Side-chain replacements in a minibinder against a bacterial RNA-binding protein

The target is a bacterial RNA-binding protein, possibly a single domain of it: MRVDLLLKRLCILKSRTLAREACDRGKVFLNDKPARGSATVRSGDTIRLELGPRTLEIKTLMIPQGAVAKKNAPDYYDVIRDEREELD

The starting design is a 90-residue minibinder: GPSPEEINMAILEEELKEDEKFASDYKGEEGARKFAEDFVSENSGLPKEAFKSEAGLEAFLRKVDAAKGLPPEKKEALKEALREFYRANQ

Predicted complex (target, then binder):
């Protein structure tokens, strides 16, 4: 599944456009390599997002076959880390 | 205010506009089919009342035809996928 669509389906980002922009700005990493929005994600892949002060890293458990309810989205991945840098 | 059908139609139109931005990433006849599958699968959770009648379906198919960001092969693939979705949900 394309990484930009996956990030939208799992409610990690609000839209495919935001996910594509994050990829284009070098803020999305698939298995530690910068990913284009069209990069293919498979089960067991690691995705890291560097969104300003926030770093979110997940490991995919299963790939959604369609839309995913927000309450069910955490069932599709493990959170490896979710860190926020303080900017005081 | 707007009816539930009008709200659902507006949501589908916004999702179509978003997906148009990705159309060039889907290449060839297989890409056109995949584009349509991605749209329908992402939006399959929308209220079925937007497509309760053939009139509602046809209204959205006209918006697909009018979409300036889609080449004809993607328009046709998307319309066919939407018709299949409608028939499956009757």
């Amino acid at each position: 599944m394309r990484v930009d669509l996956l990030l939208k389906r799992l409610c990690i980002l609000k839209s495919r456009t935001l996910a594509r922009e994050a990829c284009d700005r070098g803020k999305v990493f698939l298995n530690d390599k910068p990913a284009r929005g069209s990069a293919t994600v498979r089960s067991g892949d690691t995705i890291r997002l560097e969104l300003g002060p926030r770093t979110l890293e997940i490991k995919t458990l299963m790939i959604p076959q369609g839309a995913v309810a927000k309450k069910n989205a955490p069932d599709y991945y493990d959170v490896i880390r979710d860190e926020r840098e303080e900017l005081d | 205010g707007p009816s539930p059908e009008e709200i659902n139609m507006a949501i589908l139109e916004e999702e179509l506009k978003e997906d148009e931005k990705f159309a060039s990433d889907y290449k060839g006849e297989e890409g056109a089919r995949k584009f349509a599958e991605d749209f329908v699968s992402e939006n399959s959770g929308l209220p079925k009342e937007a497509f309760k009648s053939e009139a509602g379906l046809e209204a959205f198919l006209r918006k697909v035809d009018a979409a300036k960001g889609l080449p004809p092969e993607k328009k046709e693939a998307l319309k066919e996928a939407l018709r299949e979705f409608y028939r499956a949900n009757q």

All structures and binding effects described here are computed predictions, and none is an experimental measurement.

At first look, D19W+F22R seems to hurt predicted binding. In the starting design, helix 1 of the binder uses D19 to form a salt bridge with target R16 and F22 to pack against target R16, T17 and R20. The candidate cannot be placed reliably. Removing an acid and adding a positive charge beside these arginines could each be unfavorable.

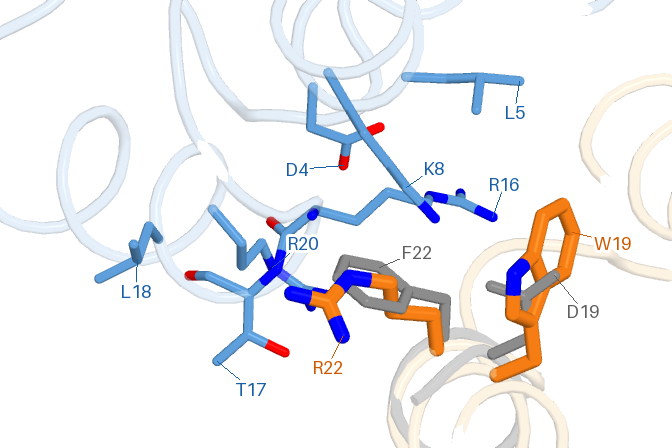
D19W+F22R overlaid on the earlier pose near target R16, T17 and R20, with old side chains gray, new ones orange and target residues blue. Each close-up shows one of several predicted models, with close polar atoms joined by dashes; some don't hold up in repeat predictions, and the text doesn't count them.

The modelled grip of the D19A candidate on the target loosens. Alanine cannot form the salt bridge to target R16, and no dependable pose emerges. Because the replacement is made alone, it suggests that the carboxylate of binder D19 helps anchor helix 1.

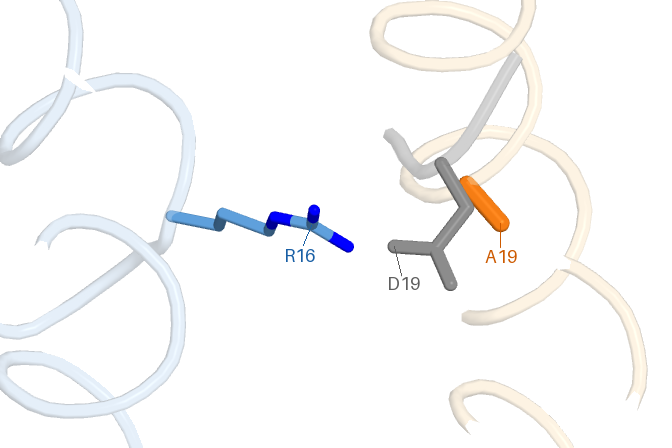
D19A beside target R16.

With D25E, affinity for the target is expected to decrease. Binder D25, in helix 1, rests against target R2 and forms salt bridges with R2 and R20, close to the like-charged target D4. Glutamate's extra methylene may misplace the charge among these neighbors, although the candidate's pose is too uncertain to show this.

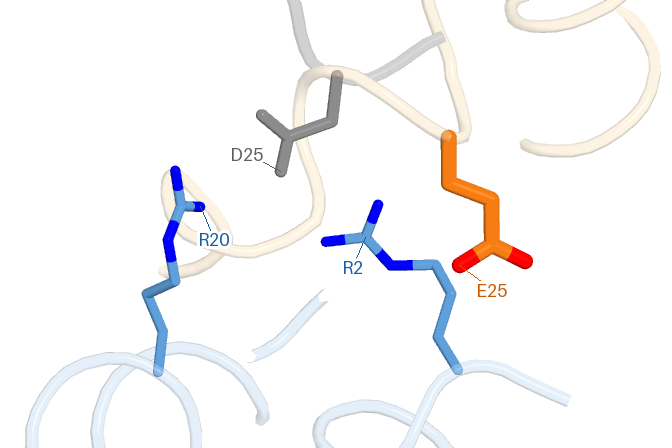
D25E overlaid on the earlier pose, with target R2 and R20.

Carrying E18S+S41N, the binder is predicted to attach less firmly. In the incumbent, still the starting design, E18 hydrogen-bonds to the backbone of target R16 and T17, while S41 in helix 2 bonds to target R9 and, backbone to backbone, to target A67. Serine may be too short to substitute for E18, but the candidate has no reliable pose and neither replacement is isolated.

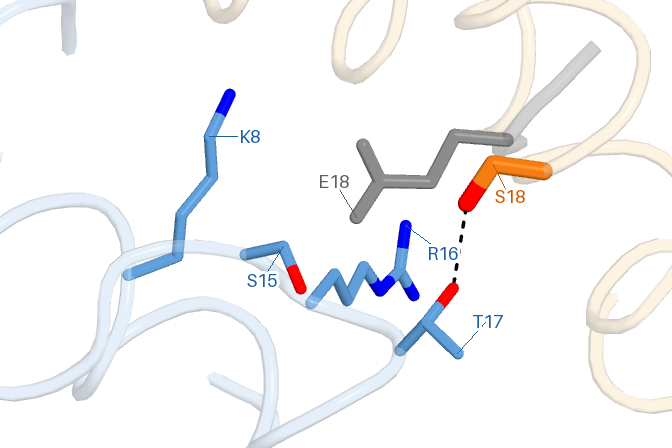
E18S with target K8, S15, R16 and T17.

Benchmarked against the incumbent, the E42A+P47I candidate ranks far higher for predicted binding. Binder E42, in helix 2, lies against target K8 and forms salt bridges with K8 and R9. With A42 the pose shifts, and its backbone hydrogen-bonds to target R9 and the backbone of target G66. Binder E15 switches its salt bridge from target K8 to R9, binder Y26 and N43 gain hydrogen bonds to target R2 and R9 respectively, and binder E18 loses its bonds to the target backbone.

A small side chain plausibly lets helix 2 settle closer. Binder position 47 makes no lasting contact as either residue, but removing a helical proline could also matter, so the credit cannot be divided. Both replacements are carried forward.

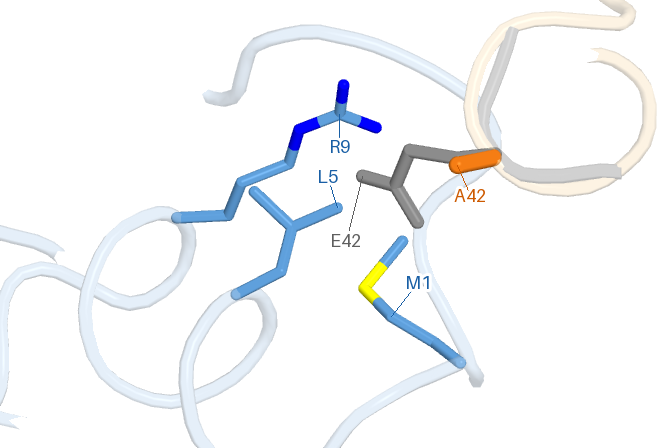
E42A with target M1, L5 and R9, the old binder overlaid on the new pose.

A quick assessment of D19E+A42S suggests weaker predicted binding. E19 keeps the salt bridge to target R16, and S42 keeps the backbone bonds to target R9 and G66, but binder Y26 loses its hydrogen bond to target R2. Either larger side chain might nudge the binder out of its fit.

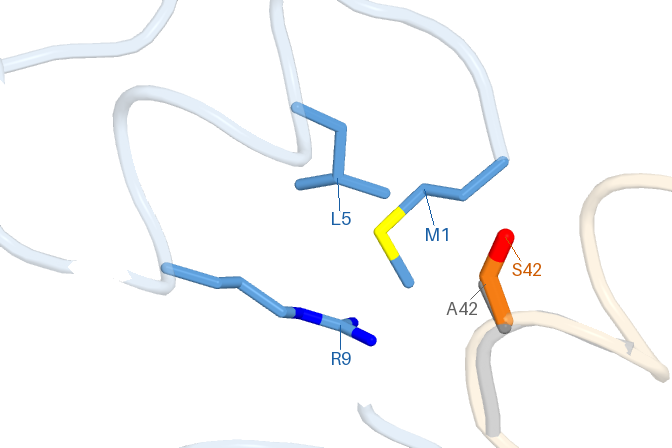
A42S near target M1, L5 and R9.

The computed grip of the K21Y candidate loosens. K21, in helix 1, has no stable target partner, and the tyrosine only grazes target T17. Binder E18 gains a salt bridge to target K8 and packing against target R16, so the contacts do not explain the decline.

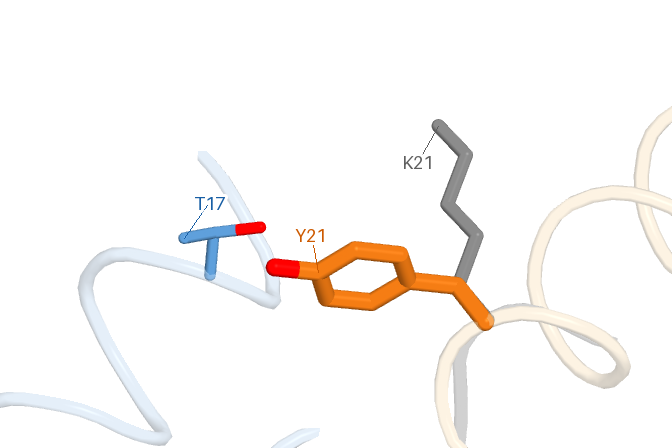
K21Y beside target T17.

With K34R+S41L, predicted affinity falls sharply. In helix 2, R34 gives up the faint contact of K34 with target T40, while L41 exchanges a light touch on target Q65 for a backbone bond with target A67. Binder D25 no longer packs against target R2. These modest changes do not readily account for so large a loss.

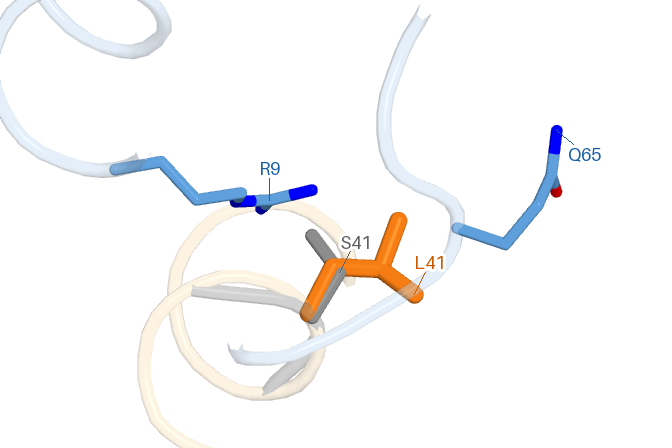
S41L with target R9 and Q65, the old binder overlaid on the new pose.

Carrying E18F+A42S, the binder is expected to attach much less firmly. In the incumbent, E18 only brushes target R16, and the A42 backbone bonds to target R9 and G66. The candidate has no trustworthy placement. A42S again accompanies a decline, but exchanging an acid for a bulky ring near a basic surface may also contribute.

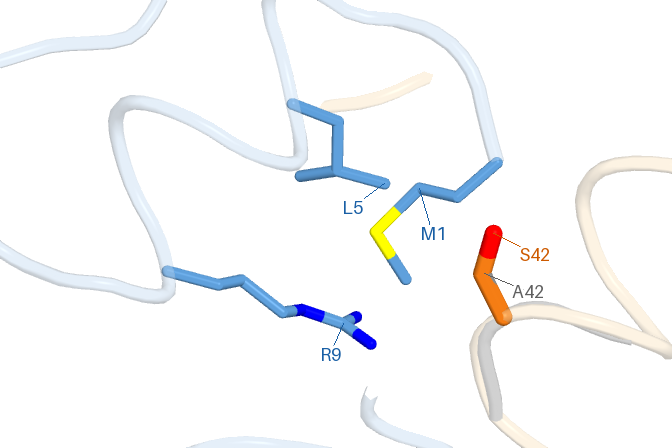
A42S overlaid on the earlier pose, with target M1, L5 and R9.

Set against the incumbent, the E15D+S44Y candidate ranks far lower for modelled binding. Binder E15 supplies a salt bridge to target R9, and the S44 backbone pairs with that of target Q65. Aspartate shortens the acid's reach and tyrosine may crowd the target loop, but without a credible pose neither explanation can be checked.

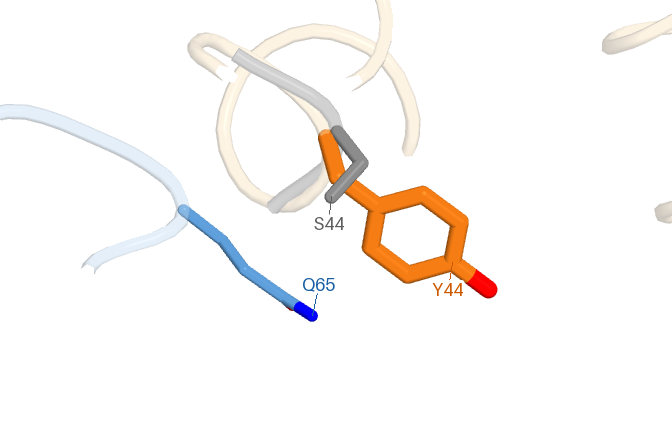
S44Y overlaid on the earlier pose, with target Q65.

At first look, D25E, now made alongside A42 and I47, seems to hurt predicted binding badly. E25 retains the salt bridges to target R2 and R20 but lacks the aspartate's packing against R2. Since glutamate fares worse in both backgrounds, side-chain length appears to matter here even when charge is preserved.

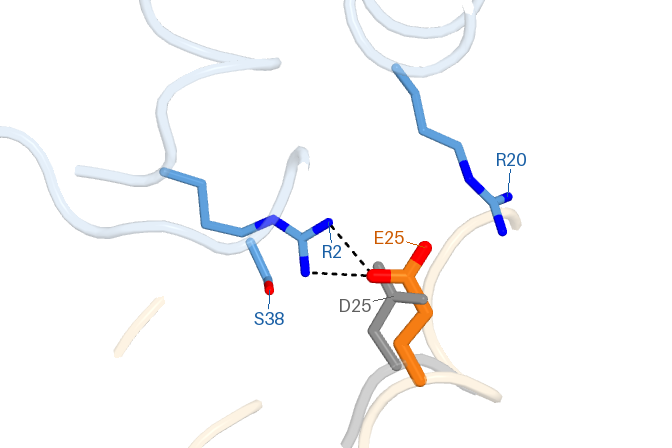
D25E with target R2, R20 and S38.

The predicted grip of the L46A+K74A candidate tightens. L46, in helix 2, only skims target Q65, and K74, in helix 4, has no persistent contact; neither alanine holds one in this model. Elsewhere, binder Y26 gains packing against target R2 as binder D25 loses it, and binder K34 packs against target S38 and bonds to its backbone. The benefit is presumably indirect and cannot be assigned to either alanine. Both enter the incumbent.

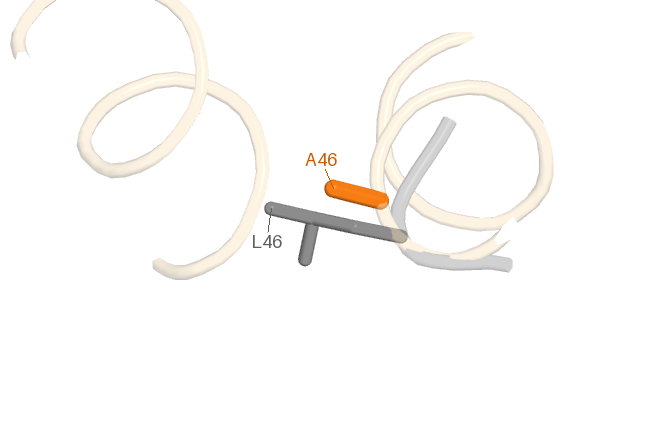
L46A, with no target residue near enough to be drawn.

In the event of Y26D+A46S, affinity is expected to decrease. Y26, in a binder loop, both packs against target R2 and hydrogen-bonds to it. D26 instead forms a salt bridge with target R36 and a hydrogen bond with target S38, while position 46 stays out of steady contact. Binder D25 gains contacts with target R2 and R36, but it and binder K34 stop packing against S38. The new polar contacts may not repay the loss of the ring.

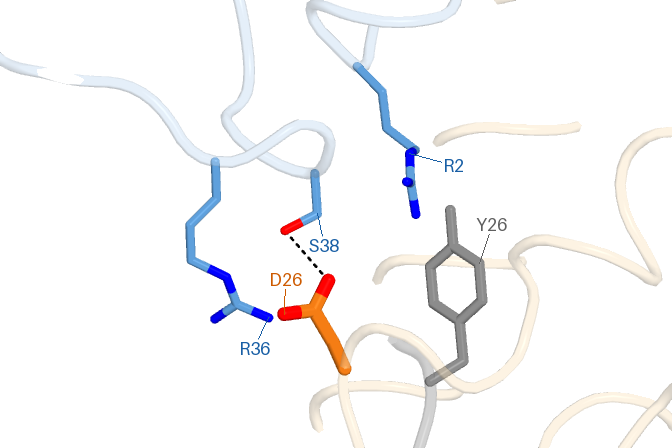
Y26D with target R2, R36 and S38.

Carrying I11F, the binder is predicted to attach more firmly. I11, in helix 1, has no steady hold on the target, whereas phenylalanine lies against target R9, G66 and A67. Its longer, flat side chain probably suits the surface formed by an arginine and small loop residues. The gain comes although binder D25 and K34 lose their contacts with target S38, and I11F is retained.

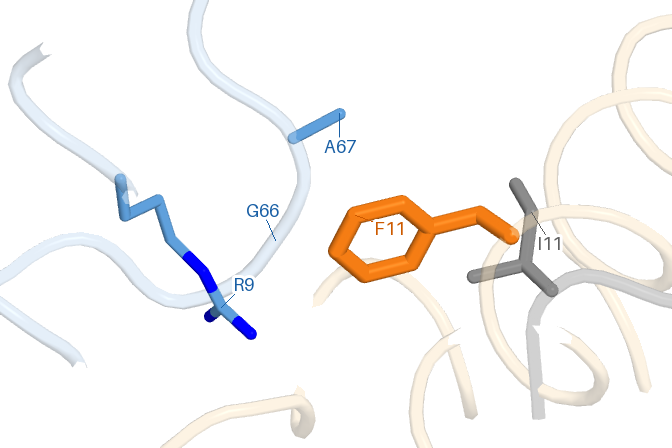
I11F with target R9, G66 and A67.

Compared with the incumbent, the F22L+N43H candidate ranks far lower for computed binding. Binder F22 rests against target R16 and R20, and binder N43 hydrogen-bonds to target R9. No convincing pose is found for the candidate. Leucine lacks a flat face for the arginines and histidine may not reproduce the amide's geometry, so either could be responsible.

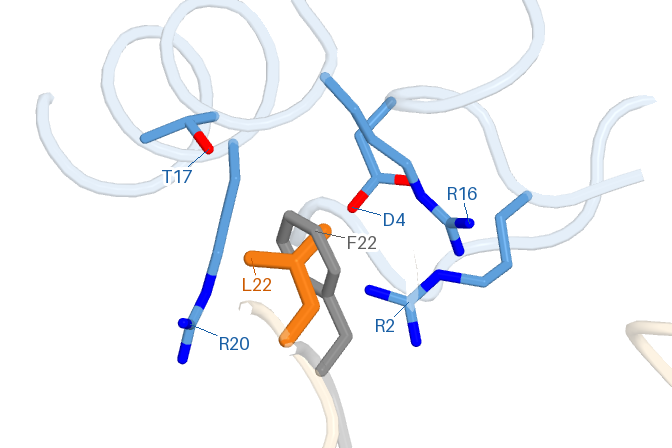
F22L among target R2, D4, R16, T17 and R20.

A quick assessment of E15D+F22W points to much weaker predicted binding. D15 still forms a salt bridge with target R9, and W22 packs against target T17 as well as R16 and R20, so the contacts alone leave the loss unexplained. E15D has now appeared in two large declines, which hints that the longer acid is preferred, although it is not isolated in either.

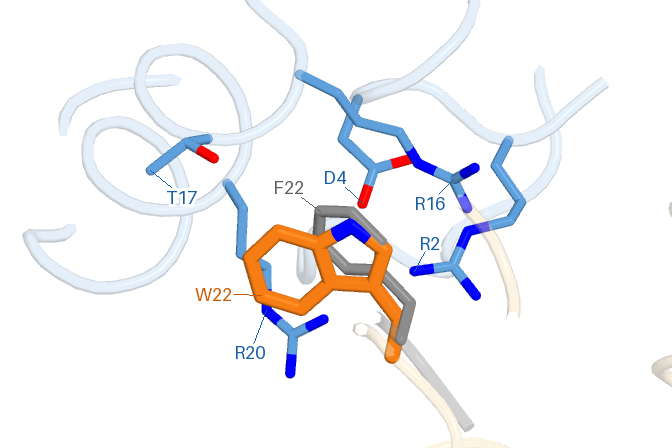
F22W among target R2, D4, R16, T17 and R20.

With S44N+A46R, modelled affinity drops steeply. In the current incumbent, the backbones of S44, G45 and A46 all hydrogen-bond to that of target Q65. These bonds disappear: N44 merely brushes target Q65, G66 and A67, and R46 finds no stable partner. Binder A42 also loses its bond to target G66, and binder F11 its packing against target R9. The replacements seem to disturb the backbone pairing with this loop.

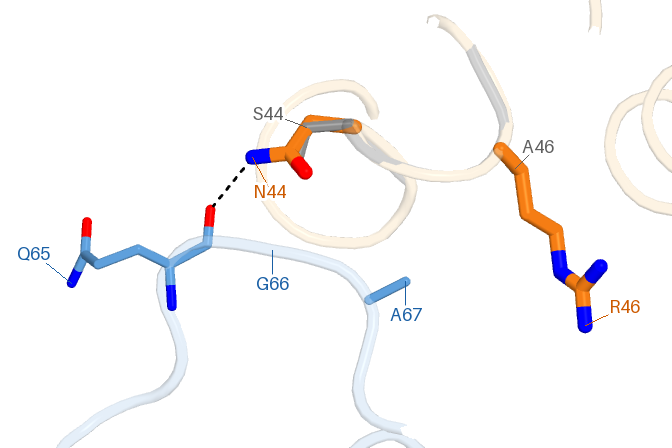
S44N+A46R with target Q65, G66 and A67, the old binder overlaid on the new pose.

Carrying D38V, the binder is expected to attach far less firmly. D38, in helix 2, makes only glancing contact with target R2, whereas valine packs against it. The added packing may be outweighed by the loss of negative charge near the arginine, or by the poor suitability of a beta-branched residue for a helix.

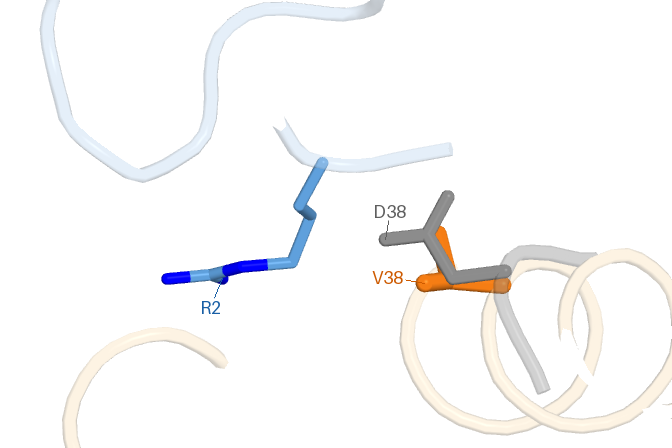
D38V beside target R2.

Benchmarked against the incumbent, the E18M candidate ranks lower for predicted binding. Methionine packs against target R16, which the glutamate scarcely reaches. As at binder position 38, an acid with little direct contact may still contribute through longer-range attraction to the basic surface.

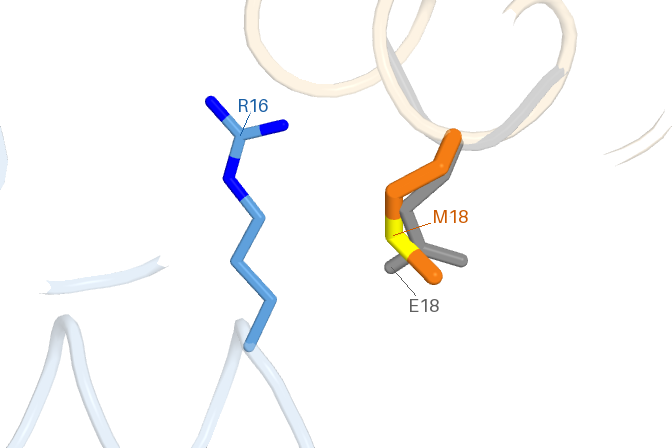
E18M beside target R16.

The best design overall carries I11F+E42A+L46A+P47I+K74A, has a confidently modelled interface and ranks far above the start for predicted binding: GPSPEEINMAFLEEELKEDEKFASDYKGEEGARKFAEDFVSANSGAIKEAFKSEAGLEAFLRKVDAAKGLPPEAKEALKEALREFYRANQ

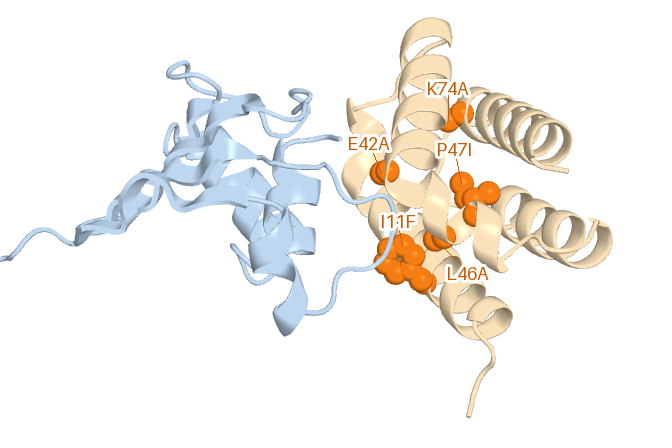
The final complex, with the target pale blue, the binder pale orange and side chains that differ from the start as orange spheres.

The predictions favor a binder that meets this target's arginines with both acids and aromatic rings. In helix 1, binder E15 pairs with target R9, D19 with target R16, and D25 with target R2 and R20. Beside them, binder F11 covers target R9, G66 and A67, F22 lies against target R16 and R20, and the loop residue Y26 engages target R2. Single replacements support phenylalanine at 11 and aspartate at 19 and 25; the preferences at 15, 22 and 26 rest on paired replacements.

In helix 2, the predictions favor compact residues at A42, S44, G45 and A46, whose backbones pair with target Q65 and G66, together with the N43 amide for target R9. They argue against enlarging this segment, lengthening D25, exchanging the aromatics at 22 and 26, or trading the peripheral acids E18 and D38 for hydrophobic residues, even where doing so adds a contact.